User: The target is an AraC effector-binding domain-containing protein from Vagococcus, possibly just one domain of it: MIIEKIQNQPFYYLRRVGAFGVENYQLMAKLKEIVENQNIMDSQTVIYGIPQVKETIDKAIYDVGFITNKQVESEELQQGELLAGDYAIIETSHTEKAVAELWQKLTTAVFYEEQGIHYDESRFIMERYRKELVENGRCEFCVPVK

The starting binder is an antibody Fv: VH: EVQLQQSGPVLVKPGASVKISCKASGYTFTRYYAHWVRQSNGKSLEWIGRIVPRDGSASYKHNFKDKASLTVDKSSSTAYMELHSLTSEDSAVYYCARENLDYWGQGTTLTVSS VL: QAVVTQESALTTSPGETVTLTCRSSTGAITEGIFANWVQEKPDHLFTGLIAGTENLSPGVPARFSGSLIGDKAALTITGAQTEDEAIYFCALLFLRVYVFGGGTKLTVL

Where does it sit?

Reply: Its heavy chain (HC) is modelled against the target's T108 to E121 stretch and K146. Its light chain (LC) lies against the helix bearing target W103 and the region around P51 and V53. Numbering is sequential along each chain. All structures and binding effects here are predicted from modelled interfaces, not measured.

User: The first mutant has LC G32N and LC R96G. G32 grazes target W103, and R96 brushes V53, K54, Y119, E121 and F124. Is it a weaker or stronger partner?

Reply: Much weaker, by prediction. No reliable pose emerges, so there are no new contacts to read. Losing a positive charge near target E121 might matter, but the edits cannot be separated. The start stays.

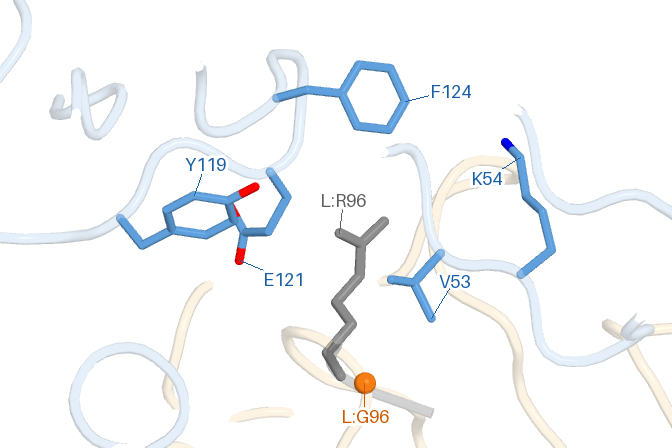
LC R96G near target V53, K54, Y119, E121 and F124, with the old side chain gray, the new one orange and target residues blue. The close-ups each come from a single predicted structure, whose polar contacts are dashed; the text goes by what most predictions agree on, which may be fewer bonds.

User: Next are HC R31S and LC F34L. R31 forms salt bridges with target E113 and E114 and a backbone hydrogen bond with V110. F34 rests on W103, Q104 and T107. What is the net effect?

Reply: A large predicted loss, so neither is kept. Serine retains the backbone bond but not the salt bridges, and leucine reaches only target Q104. Reduced charge pairing and reduced helix coverage could both contribute.

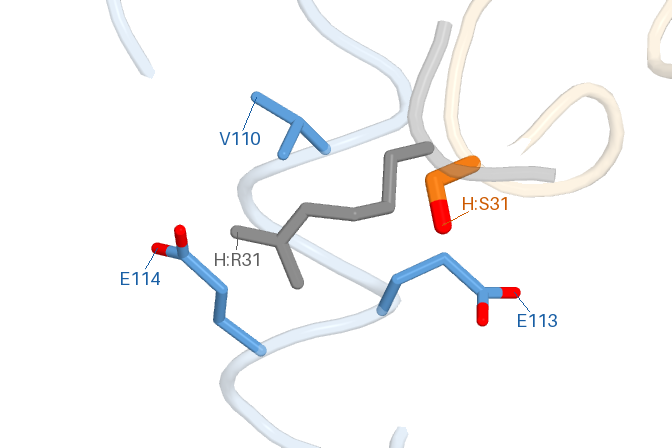
HC R31S with target V110, E113 and E114.

User: What about HC V52L with HC R54S? V52 skims target E121. R54 hydrogen-bonds to the Y112 and I117 backbones and lies against E113 and H118. Upgrade or downgrade?

Reply: Neither; a predicted sideways move, and the start stays. Serine has no stable contact, and leucine only grazes target A109. HC Y33 gains a hydrogen bond to target E121, and HC D55 trades H118 for a salt bridge with K146, which may compensate.

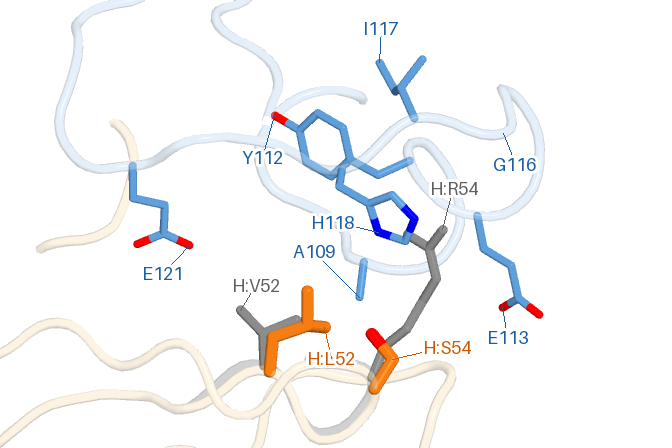
HC R54S and V52L with target A109, Y112, E113, I117, H118 and E121.

User: Now LC G32N, L95A and R96K. G32 and R96 have their light contacts, around target W103 and E121 respectively, while L95 nestles against P51, V53 and W103. Weaker or stronger?

Reply: Far weaker, the prediction says, with no dependable pose, and the mutant is dropped. Alanine may be too short for that hydrophobic patch, though L95A is not tested alone.

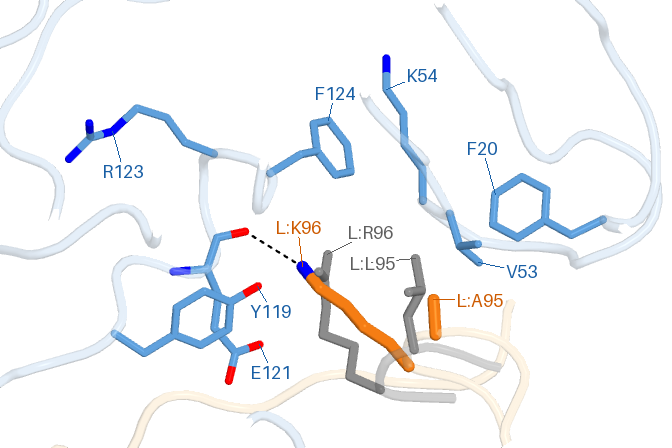
LC L95A and R96K with target F20, V53, K54, Y119, E121 and F124.

User: Take HC Y33E, HC D55N and LC L93Y. Y33 lies on target T108 and A109, D55 hydrogen-bonds to H118, and L93 touches T107. How does binding change overall?

Reply: A large computed loss, without a trustworthy pose, so the start remains. Glutamate may suit that uncharged patch poorly, or tyrosine may crowd target T107, but these are guesses.

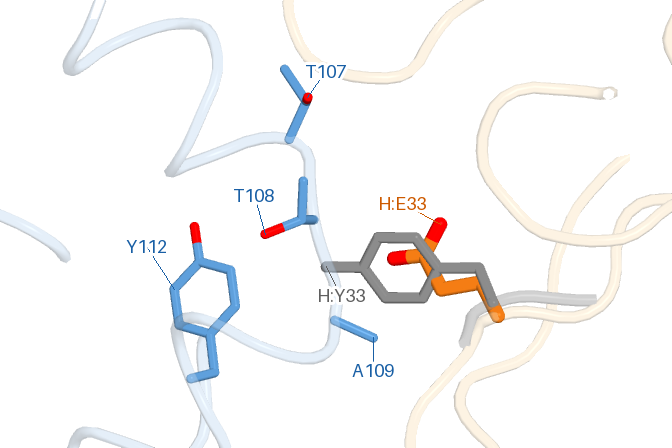
HC Y33E laid onto the earlier design's pose, beside target T107, T108, A109 and Y112.

User: Then LC I29V and LC G32Y. I29 has no lasting target contact, and G32 just reaches target W103. Is that an upgrade or a downgrade?

Reply: A predicted upgrade, and both edits carry forward. Tyrosine packs against target F20, P51, W103 and E127, and hydrogen-bonds to E127. Its ring plausibly fills space that glycine leaves open, with the hydroxyl suiting the acidic edge. Valine makes no steady contact, though an indirect effect is possible.

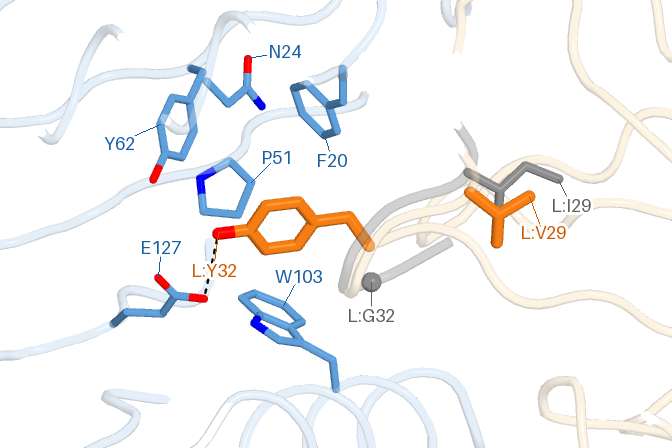
LC G32Y and I29V with target F20, N24, P51, Y62, W103 and E127.

User: On that design come HC D55E and HC S57T. D55 now has a salt bridge with target K146, and S57 hydrogen-bonds to the same lysine. A weaker or stronger partner?

Reply: Stronger, in the model, making this the best design so far. Glutamate keeps the salt bridge, while threonine gives up the hydrogen bond and grazes target E121. HC R31 and R54 also lose bonds, so the contacts do not explain the gain.

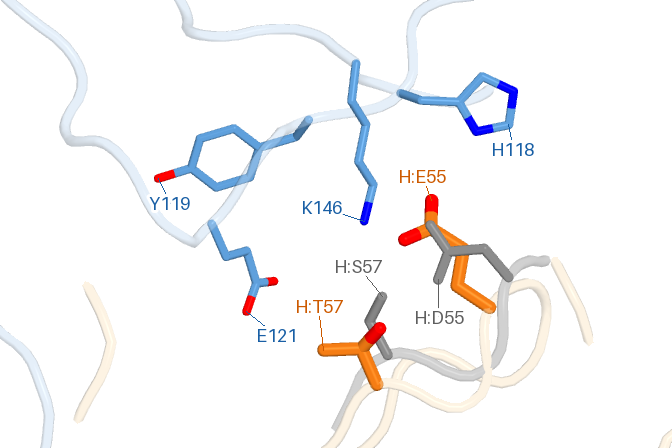
HC D55E and S57T with target H118, Y119, E121 and K146.

User: Next, HC Y33V and LC F34I. Y33 covers target T108 and A109, and F34 spans A100, W103, Q104 and T107. What is the net effect?

Reply: A large loss in predicted binding; both are discarded. Valine holds only target A109 and isoleucine only Q104, and the HC salt bridges to target E121 and K146 disappear. Branched side chains probably cover this helical surface less well than flat rings.

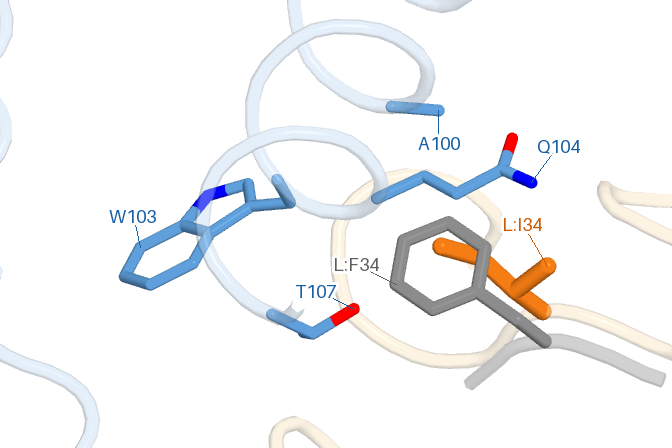
LC F34I with target A100, W103, Q104 and T107.

User: How about HC Y32W, HC Y33R and LC F94V? They replace residues touching target V110, T108 and A109, and I57, respectively. Upgrade or downgrade?

Reply: A steep predicted downgrade, with no credible pose, so nothing carries forward. Added bulk, new charge or lost packing could each be responsible. It is another setback involving HC Y33, always alongside other edits.

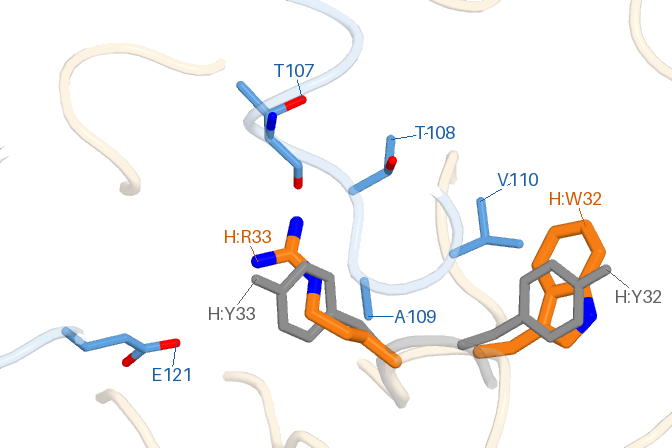
HC Y33R and Y32W laid onto the earlier design's pose, near target T107, T108, A109, V110 and E121.

User: Now LC T30N and LC L95G. T30 brushes target Y25, and L95 sits against P51, V53 and W103. Weaker or stronger?

Reply: Weaker, as modelled, and not kept. Asparagine gains a hydrogen bond to the target F20 backbone, but glycine only skims V53. HC H62 and K65 also lose their bonds to target E55. The new polar contact probably cannot repay the lost hydrophobic packing.

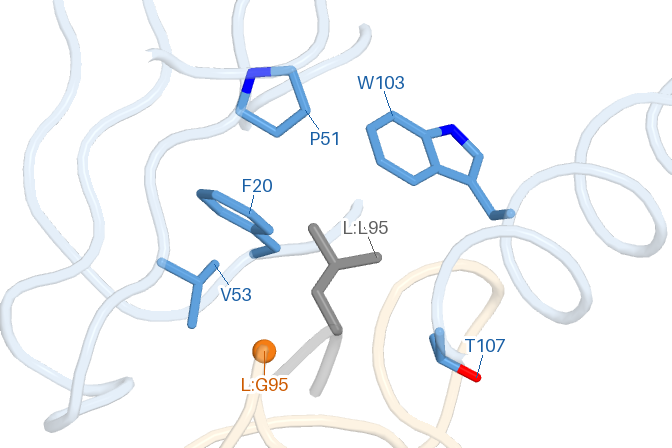
LC L95G with target F20, P51, V53, W103 and T107.

User: Consider LC E31A and LC R96K. E31 touches target A100 and lies near the like-charged E127. R96 lightly meets V53, K54, E121 and F124. What does binding do overall?

Reply: No net effect is predicted, and the best design so far stands. Alanine still touches target A100 and removes the like-charge pairing, while lysine forms a salt bridge with E121. Both look helpful, so the contacts leave the tie unexplained.

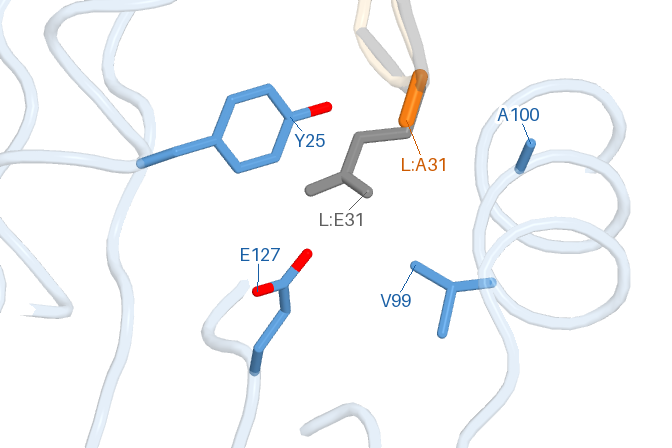
LC E31A with target Y25, V99, A100 and E127.

User: Next are HC Y33S, LC F34L and LC V97T. Y33 rests on target T108 and A109, F34 on A100, W103, Q104 and T107, and V97 on E55 and I57. Upgrade or downgrade?

Reply: A major computed downgrade, also set aside. Serine scarcely reaches target A109, leucine keeps only Q104, and threonine just brushes V53 and I57. Packing thins at every edited site, which likely explains the loss without singling out one edit.

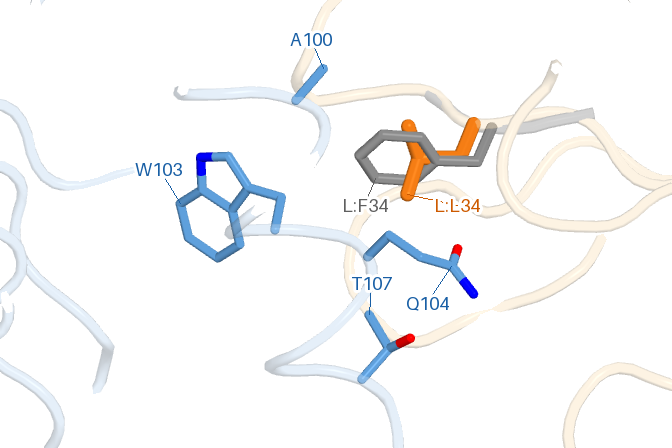
LC F34L with target A100, W103, Q104 and T107.

User: Then LC Y32A, F34M and F94P. Y32 contacts target F20, P51, Y62, W103 and E127, F34 lies along the W103 helix, and F94 touches I57. Is this partner weaker or stronger?

Reply: Much weaker, by prediction, and no convincing pose forms, so it is dropped. Removing these rings together may strip away too much packing, and proline could also distort its loop.

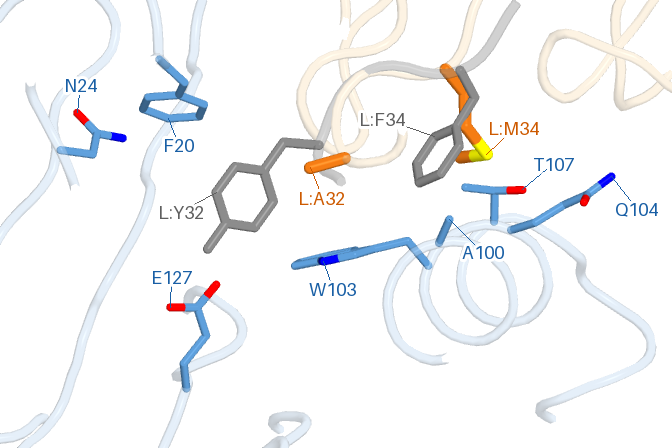
LC Y32A and F34M with target F20, N24, A100, W103, Q104, T107 and E127.

User: What about LC F34L with LC R96E? F34 covers target A100, W103, Q104 and T107, and R96 skims V53, K54, E121 and F124. The net effect?

Reply: A large modelled loss, leaving the best design so far unchanged. Leucine again keeps only target Q104, and glutamate grazes V53 and Y119. An acid near target E121 may be unwelcome, but every mutant lacking LC F34 fares badly, so the missing ring could suffice.

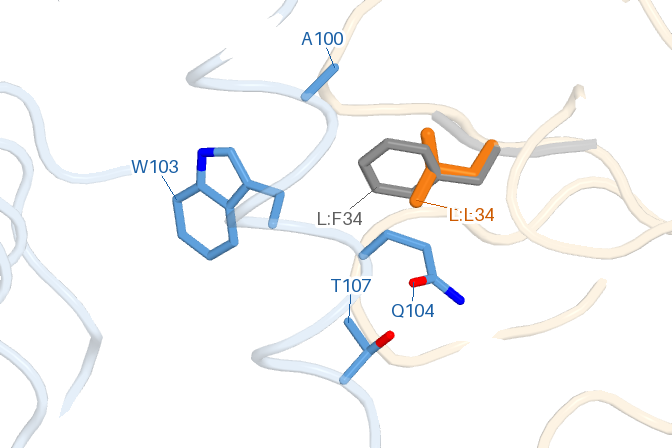
LC F34L beside target A100, W103, Q104 and T107.

User: Now HC V52S, HC N100Q and LC V97L. V52 grazes target E121, N100 only just reaches Q104 and T108, and V97 packs against E55 and I57. Upgrade or downgrade?

Reply: An upgrade in predicted binding, and all are kept. Glutamine hydrogen-bonds to target Q104 and packs against T108. Leucine spreads across V53, E55, T56 and I57, while serine makes no steady contact. The longer side chains probably close small gaps, though no edit can be credited alone.

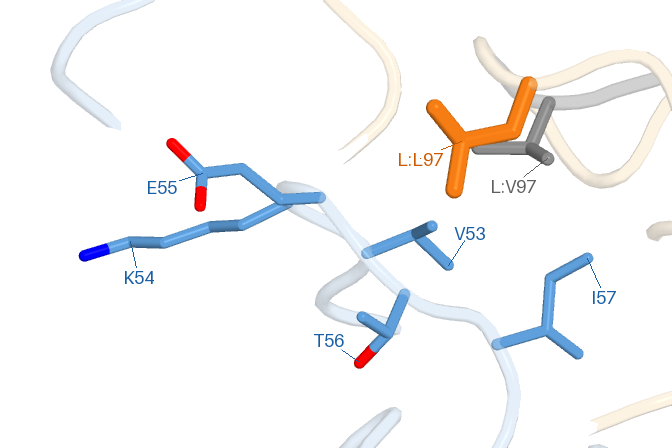
LC V97L with target V53, K54, E55, T56 and I57.

User: Take LC A28L and LC Y32N. A28 has no stable target contact, while Y32 packs among target F20, P51, Y62, W103 and E127 and hydrogen-bonds to E127. Weaker or stronger?

Reply: Apparently neither, in the prediction, so the edits are not adopted. Leucine stays off the target, and asparagine touches only W103. The contacts do not explain why so much lost packing costs so little. Tyrosine seems dispensable in this background, and asparagine here need not be what hurts the earlier LC G32N mutants.

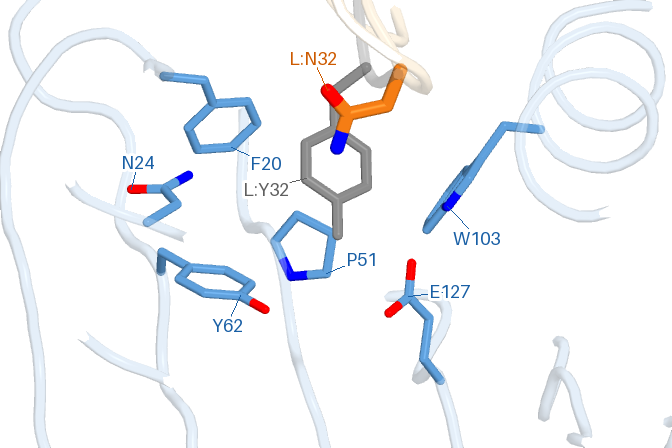
LC Y32N with target F20, N24, P51, Y62, W103 and E127.

User: Which design is best overall?

Reply: The one with HC V52S, D55E, S57T and N100Q, plus LC I29V, G32Y and V97L. It is predicted to bind far better than the start, with a confidently modelled interface: VH: EVQLQQSGPVLVKPGASVKISCKASGYTFTRYYAHWVRQSNGKSLEWIGRISPREGTASYKHNFKDKASLTVDKSSSTAYMELHSLTSEDSAVYYCAREQLDYWGQGTTLTVSS VL: QAVVTQESALTTSPGETVTLTCRSSTGAVTEYIFANWVQEKPDHLFTGLIAGTENLSPGVPARFSGSLIGDKAALTITGAQTEDEAIYFCALLFLRLYVFGGGTKLTVL

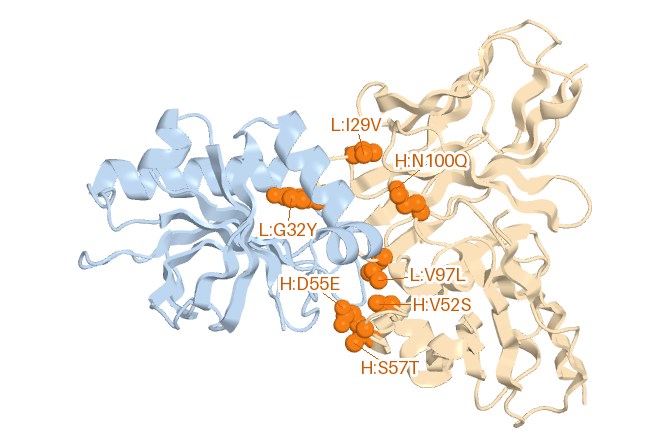
The whole final complex, with the target pale blue, the binder pale orange and side chains that differ from the start as orange spheres.

User: What does this target want from a binder?

Reply: The predictions favor aromatic rings on its helical surface: LC F34 over target A100, W103, Q104 and T107, and HC Y33 over T108 and A109. They favor leucine at LC 95 against target P51, V53 and W103, and at LC 97 along the V53 to I57 loop. Glutamine at HC 100 suits target Q104. Tyrosine at LC 32 accompanies a gain, though asparagine can stand in.

Around that core, they favor positive side chains at HC 31, facing target E113 and E114, and at HC 50 and LC 96, facing E121, with glutamate at HC 55 near target H118 and K146. HC 54 and LC 31 appear more forgiving.

They disfavor replacing the rings at HC 33 or LC 34, shrinking LC 95, and removing the positive charge at HC 31 or LC 96. Every mutant combines edits, so each preference remains an inference.